Engineer: A tyrosine just before the target's C-terminus sits among framework and loop residues of a nanobody. The target is a DUF2384 domain-containing protein from Alphaproteobacteria.

Target sequence: MTETGLMVAEYALPEDDMVARAAALLGGPDVLDRDVRTRLGAHELLRAGLPVAALERVLSLTARDGPARLDEDEVLTRALGLSRRTYQRWKLRDGPVSADAGNRIWMLASLIAQAEDALGSRAAALEWFARPALALDGRTPLSLLETPAGQELVRQALIRIDQGVYT

Starting nanobody: QVQLVETGGGSVQAGDSLTLSCAASERIDSFVNVGWYRQVPGKEREPVAALHIRTGRTNYADSVEGRFTISRDNAKNTMYLRMSSLKPEDTAVYYCAALRFPPGGPLQSYWGQGTQVTVSS

Folding the sequences together gives this model.
């Protein structure tokens, strides 16, 4: 309501280069078997099904040593809605992940790309996801990824950081 | 600990130009973004202009778009707000601000003490 009177559409629309960056985080054409550069291309990828290798890429991305590391079980459960048992079964079968898991994997890769852009590095992005944020009522961004409403709160927080609006 | 110090405020007439400076105790390149806010007594502080350090992207409040320009000089650790075509409604205390996220530390904003800008009819 009193959010500065700015046009919400101006900073709510991700760019196509953000789509390409999310696809690269998932392993790019070598993993995805296609070159994804547009929102329509991402839609078609997700309807065709993400390979388990894309899931493995996003998990390895978050599992770096040091304080920026995210806990793999938390990423699986909170962001991706998966048990470790389900993940292990998919690795063995070498088929595409479920549509719902694919959508969540895409959401996570997209938010990591957005956080890298807003905060300046992969390490800063991962640290931000792991730490309680005052702007998010003291919750970690990772914990909010369980629901679409929480995902939107995280997305909006990153937009505000990028645009220099501190509230 | 980051310190921000504003200078350049003062009294001017409507239609005049004025440039504010903000000297930082840390390198400008170490911030996530920098910006200017203003506050009229009895009202909440409002954003005026912001500059995202990594991308160079700028954002302006609708009321100042086209009249104000944010910029920086990395060699001097200083950011600027160039204000042209000033109006009496631009009268406020102007604060520079910076957002910083050092490794292992909190995402934290820092604020200067403010500088008064008064625009007379």

How do the two meet?

Analyst: Every structure and effect here comes from a computed prediction, not a measurement. Numbering runs sequentially along each chain, without an antibody scheme. That tyrosine, target Tyr166, lies against binder Asn33, Ala97, Leu99, Ser109 and Trp111. The binder's CDR2 loop faces the acidic target residues Asp117 and Asp162, while CDR3 covers a helical surface including target Leu119, Trp128 and Ile161.

Engineer: Does V32Y, in CDR1, make this a better or a worse binder?

Analyst: A far worse one, by prediction. Binder Val32 only grazes target Ala118, Leu119 and Ile161, and with tyrosine the nanobody cannot be placed reliably. The ring may be too large for the space, though there are no dependable new contacts to confirm that. Valine stays.

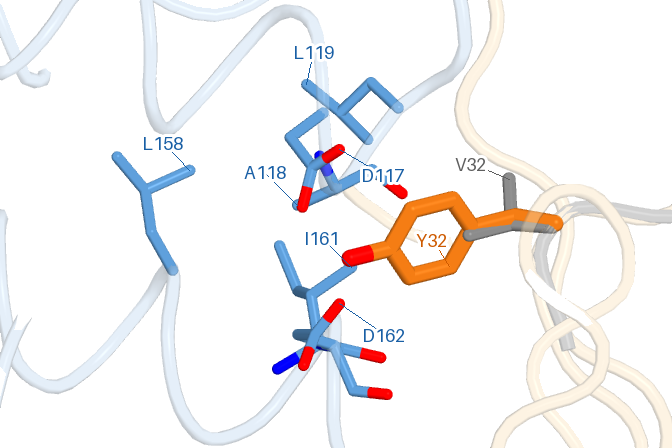
V32Y laid onto the earlier pose, with the old side chain gray, the new one orange, and target Asp117, Ala118, Leu119, Leu158, Ile161 and Asp162 blue. In every panel, a dashed line is a polar contact in that particular model; the description keeps to bonds found in a majority of the models.

Engineer: Does N33L, next door, improve binding, or is it a liability?

Analyst: It's a severe predicted liability. Binder Asn33 hydrogen-bonds to the backbone of target Ile161 and to Tyr166, which it also rests against. Leucine is similar in size, but its side chain cannot form hydrogen bonds, which may be why this mutant has no trustworthy pose. The starting design stands.

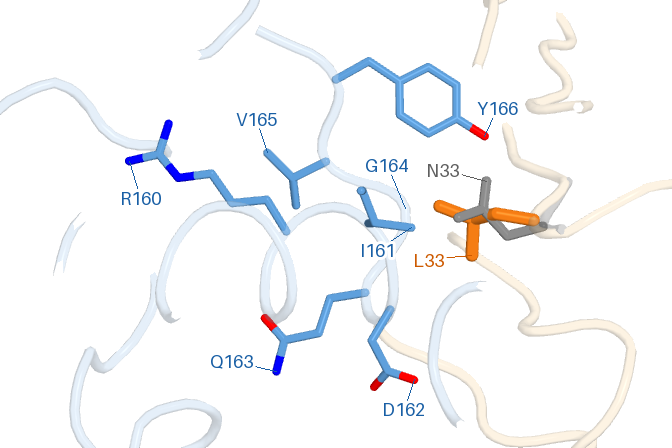
N33L laid onto the earlier pose, beside target Arg160 through Tyr166.

Engineer: Would you keep or drop the P103N mutant, in CDR3?

Analyst: Drop it; predicted binding suffers. Binder Pro103 just brushes target Glu127, and asparagine finds no lasting partner. The pose shifts: binder Tyr37 gains contact with target Val165 and binder His52 hydrogen-bonds to target Asp162, but binder Asn33 loses its hold on target Tyr166. Proline's rigid ring probably matters by shaping the loop.

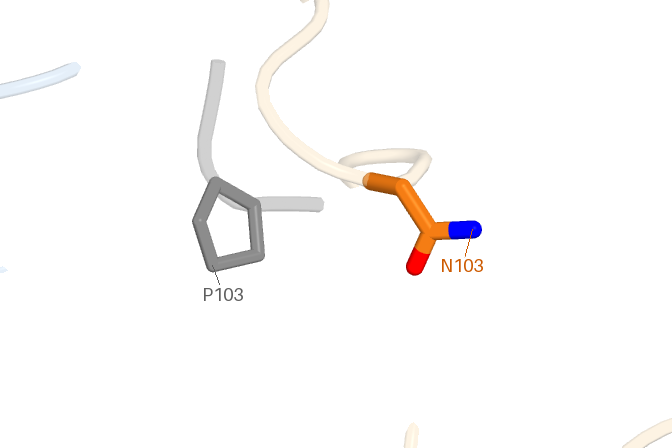
P103N with the old binder laid onto the new pose, and no target residue near enough to draw.

Engineer: Does the P106I mutant, also in CDR3, bind more tightly than the starting design?

Analyst: Yes, it is predicted to bind more tightly. Binder Pro106 hardly reaches target Arg131, whereas isoleucine settles against target Leu134. Binder Leu107 also gains contact with target Leu119, although binder Leu99 loses its backbone hydrogen bond to target Tyr166. The added hydrophobic contact plausibly outweighs that loss. This becomes the best design so far.

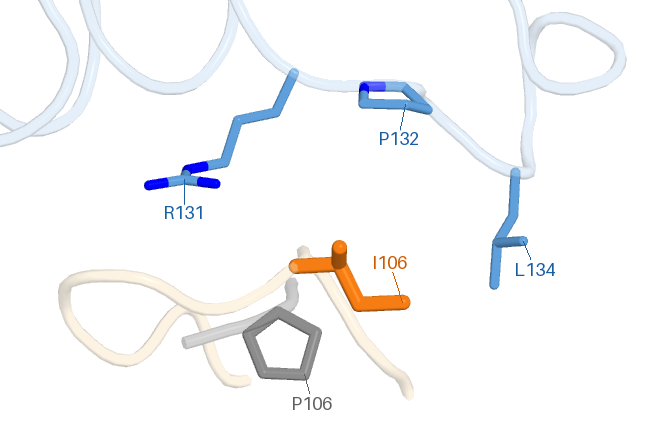
P106I with target Arg131, Pro132 and Leu134.

Engineer: What does F101Y, in the same loop, do to the strength of that complex?

Analyst: It weakens the modelled complex. Binder Phe101 lies against target Leu119, Ala124, Glu127 and Trp128. Tyrosine keeps those contacts and adds a hydrogen bond to the Trp128 backbone, so the contacts alone don't explain the loss. Perhaps stripping water from the hydroxyl costs more than the bond repays. Phenylalanine stays.

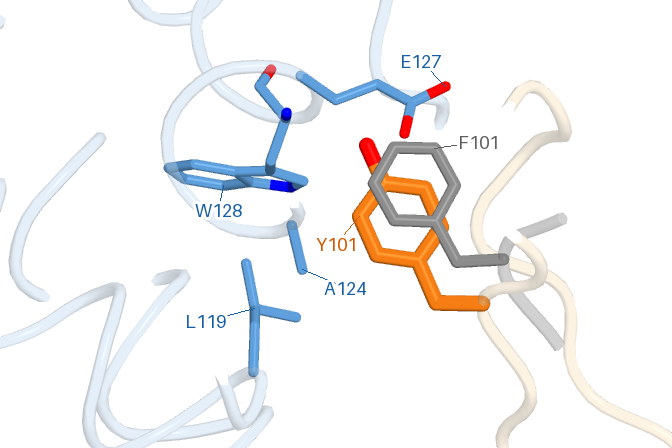
F101Y with target Leu119, Ala124, Glu127 and Trp128.

Engineer: Is the binder better or worse with R54A, in CDR2?

Analyst: Better, in the prediction. Binder Arg54 forms a salt bridge with target Asp117, hydrogen-bonds to its backbone and touches target Gly120, but it also sits near the positive target Arg21. Alanine retains only a faint touch on Gly120. Relief of charge repulsion may be worth more here than the lost bonds. R54A is carried forward with P106I.

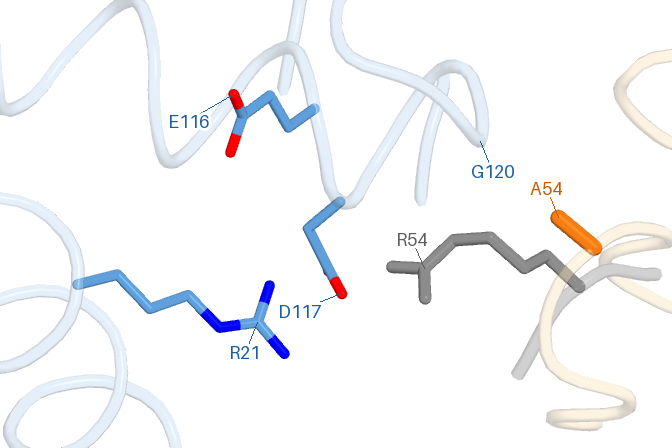
R54A with target Arg21, Glu116, Asp117 and Gly120.

Engineer: Is L99F, in CDR3, an improvement or a liability?

Analyst: A major liability for computed binding. Binder Leu99 fits against target Ile161 and Tyr166, and with phenylalanine no convincing arrangement of the complex emerges. Both side chains are hydrophobic, so the likely problem is shape: a broad, rigid ring may not fit where leucine does. Leucine is retained.

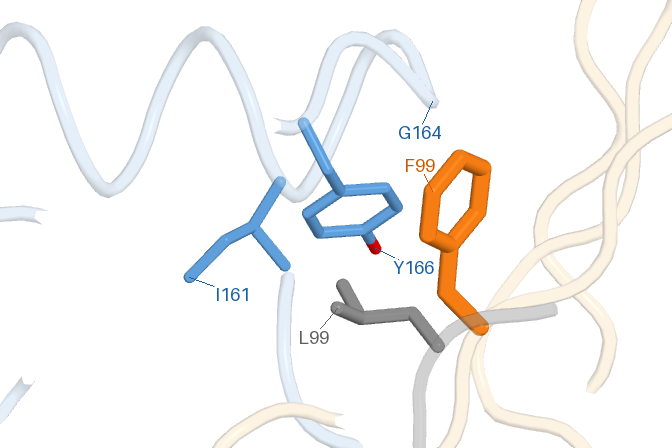
L99F with target Ile161, Gly164 and Tyr166.

Engineer: Would you keep or drop S109M, toward the end of CDR3?

Analyst: Either way; predicted binding hardly shifts. Methionine touches target Tyr166 just as serine does. Binder Pro47, Ala50 and Leu107 gain contacts with target Val165, Gly164 and Tyr166, respectively, while binder Asn33 and Tyr37 give up some interactions with Tyr166. The changes appear to cancel, and the best design so far keeps serine.

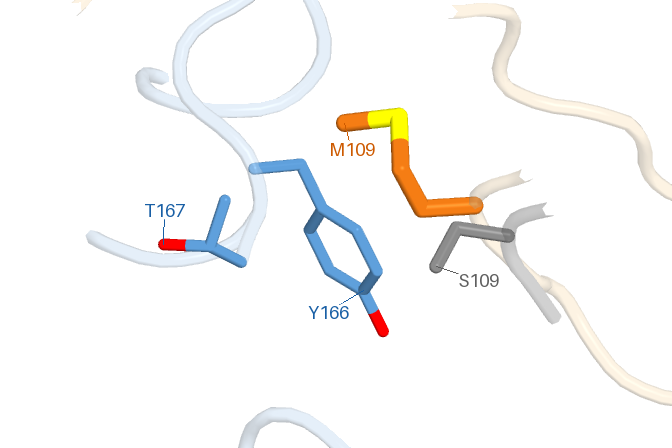
S109M with target Tyr166 and Thr167.

Engineer: Does the L107K mutant bind more tightly than the best design so far?

Analyst: No, it is expected to bind far less tightly. Binder Leu107, in CDR3, nestles against target Trp128 and Ile161, and lysine leaves the pose uncertain. Putting a charge against those nonpolar side chains is probably costly, so leucine remains.

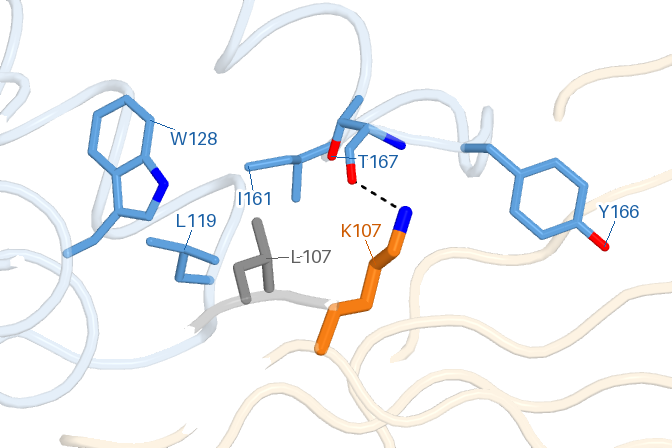
L107K with target Leu119, Trp128, Ile161, Tyr166 and Thr167.

Engineer: What does T55K, in CDR2, do to the strength of the complex?

Analyst: It strengthens it, as modelled. Binder Thr55 only skims target Asp117, while lysine lies along that residue and forms salt bridges with both it and target Asp162. Binder Arg57 trades its salt bridge with Asp117 for a hydrogen bond to the Asp162 backbone. Binder Pro47 gains contact with target Leu6, and binder His52 loses its packing against target Ala118. A long, positive side chain seems well placed at this acidic patch. T55K joins the best design so far.

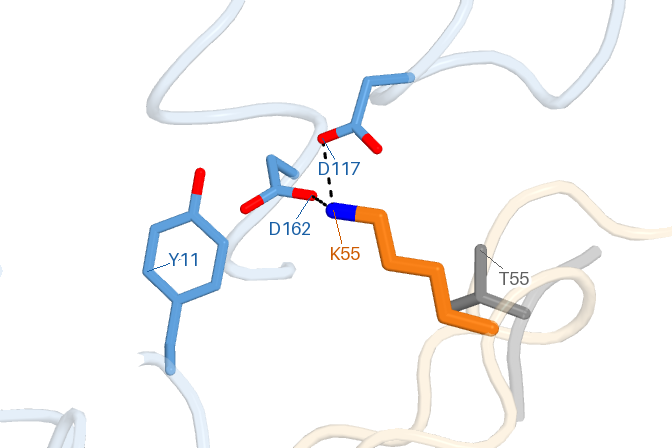
T55K with target Tyr11, Asp117 and Asp162.

Engineer: Does G105Y, in CDR3, give a better or a worse binder?

Analyst: Neither; the prediction stays comparable. Binder Gly105 hydrogen-bonds to target Arg131 through its own backbone, and tyrosine does the same. Binder Phe101 picks up contact with target Leu119, but the new ring itself finds no partner, which may explain the indifference. Glycine stays.

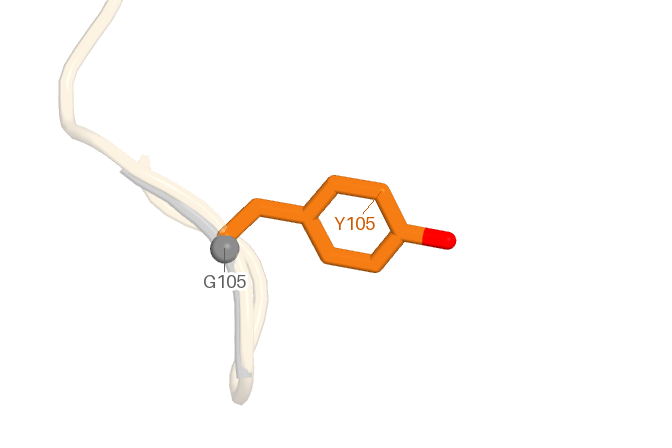
G105Y, with no target residue near enough to draw.

Engineer: Does L99K help binding or hurt it?

Analyst: It hurts predicted binding. Like binder Leu99, lysine touches target Tyr166 and makes a backbone hydrogen bond to it, but the contact with target Ile161 disappears. Together with L99F, this suggests the position needs both nonpolar character and a leucine-like shape. The mutation is left out.

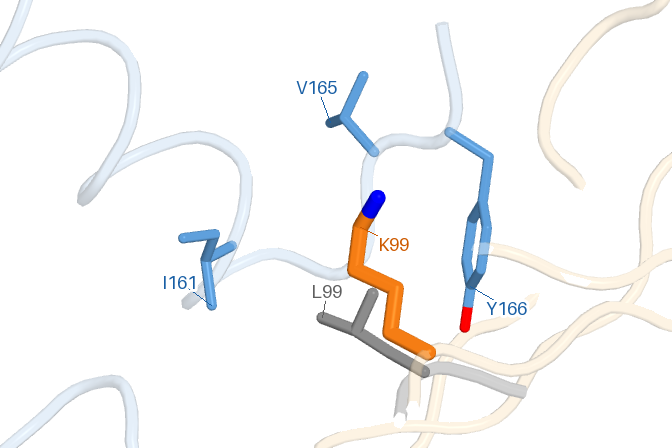
L99K with target Ile161, Val165 and Tyr166.

Engineer: Would you keep the F101L mutant or drop it?

Analyst: Either way; computed binding is about the same. Leucine preserves binder Phe101's contacts with target Ala124 and Glu127 but loses Trp128, while the backbone of binder Gly105 gains a hydrogen bond to Glu127. Given the tyrosine result, being nonpolar may matter more here than being aromatic. The best design so far retains phenylalanine.

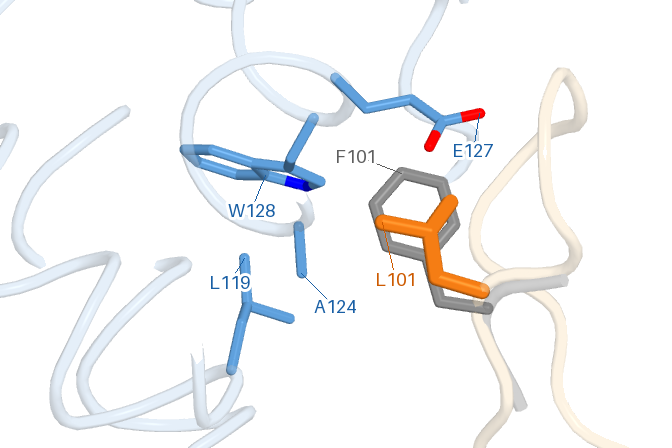
F101L with target Leu119, Ala124, Glu127 and Trp128.

Engineer: Does the N33R mutant hold the target more tightly?

Analyst: No, far less tightly, by prediction. Arginine hydrogen-bonds to the backbones of target Ile161, Asp162 and Gly164, touches Val165 and forms a salt bridge with Asp162, but it has none of binder Asn33's interactions with target Tyr166. Although binder His52 gains a hydrogen bond to the target Asp117 backbone, it and binder Arg57 lose contacts with Asp162, and binder Leu99 comes away from Ile161. The new bonds apparently cannot make up for losing Tyr166 and unsettling the neighbours. Asparagine stays.

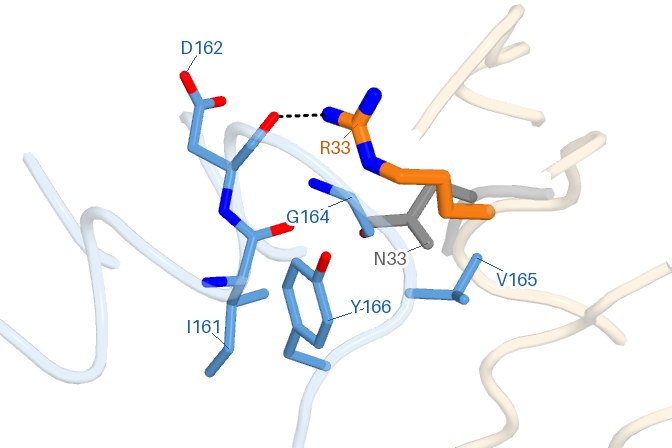
N33R with target Ile161, Asp162, Gly164, Val165 and Tyr166.

Engineer: How does T58S, in CDR2, affect the strength of the complex?

Analyst: Nothing notable is predicted. Binder Thr58 makes only glancing contact with target Glu10, and serine has no consistent partner. Binder Pro47 also loses contact with target Leu6, suggesting that this edge of the interface tolerates small changes. Threonine remains.

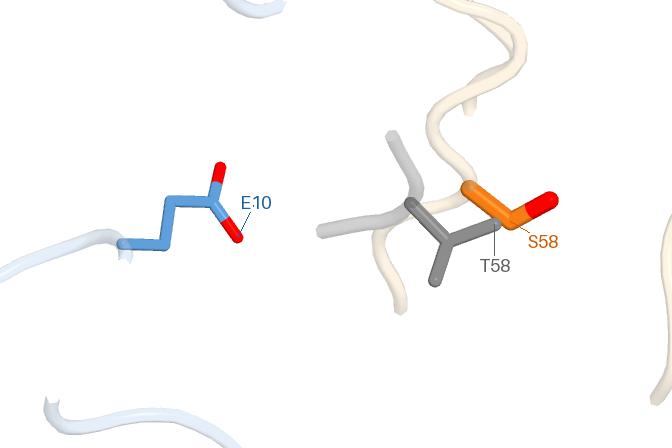
T58S with target Glu10.

Engineer: Does N33L, now made on the best design so far, give a better or a worse binder?

Analyst: Again a far worse one in the prediction. Leucine touches target Gly164, but binder Asn33's hydrogen bonds to target Ile161 and Tyr166 are gone, along with its packing against that tyrosine. Binder Pro47 loses target Leu6 too. Both leucine and arginine point to a need for a compact polar side chain here, so asparagine is kept.

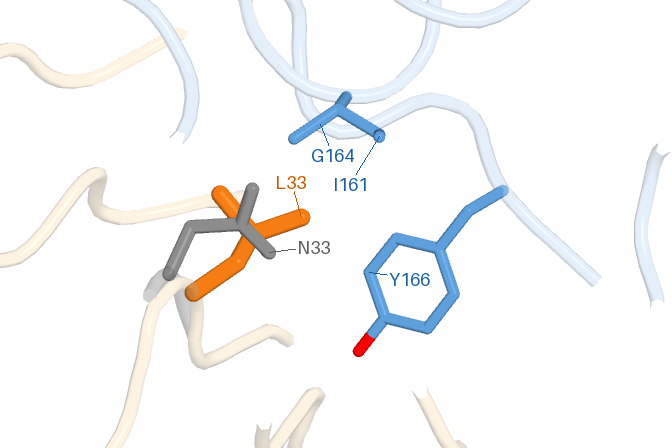
N33L with target Ile161, Gly164 and Tyr166.

Engineer: Which design is best overall?

Analyst: The one carrying R54A, T55K and P106I. It is predicted to bind far better than the start, and its interface is modelled with confidence.

Final sequence: QVQLVETGGGSVQAGDSLTLSCAASERIDSFVNVGWYRQVPGKEREPVAALHIAKGRTNYADSVEGRFTISRDNAKNTMYLRMSSLKPEDTAVYYCAALRFPPGGILQSYWGQGTQVTVSS

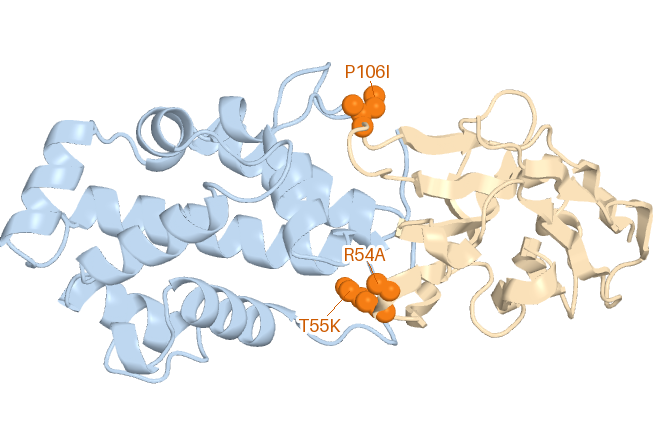
The whole final complex, with the target pale blue, the binder pale orange, and the R54A, T55K and P106I side chains as orange spheres.

Engineer: What does this target want from a binder?

Analyst: The predictions favor a close fit around target Ile161 and Tyr166. Binder Asn33 supplies hydrogen bonds there and Leu99 supplies aliphatic contact, supported by binder Tyr37, Ala97, Ser109 and Trp111. On the adjoining hydrophobic surface, they favor binder Leu107 against target Leu119, Trp128 and Ile161, phenylalanine or leucine at binder position 101, and binder Ile106 against target Leu134.

In CDR2, they favor carefully placed positive charge: binder Lys55 toward target Asp117 and Asp162, with Arg57 alongside, but a small neutral residue at binder position 54, near target Arg21. They argue against a bulky ring at binder position 32 or 99, lysine at 99 or 107, tyrosine at 101, asparagine in place of Pro103, and leucine or arginine in place of Asn33.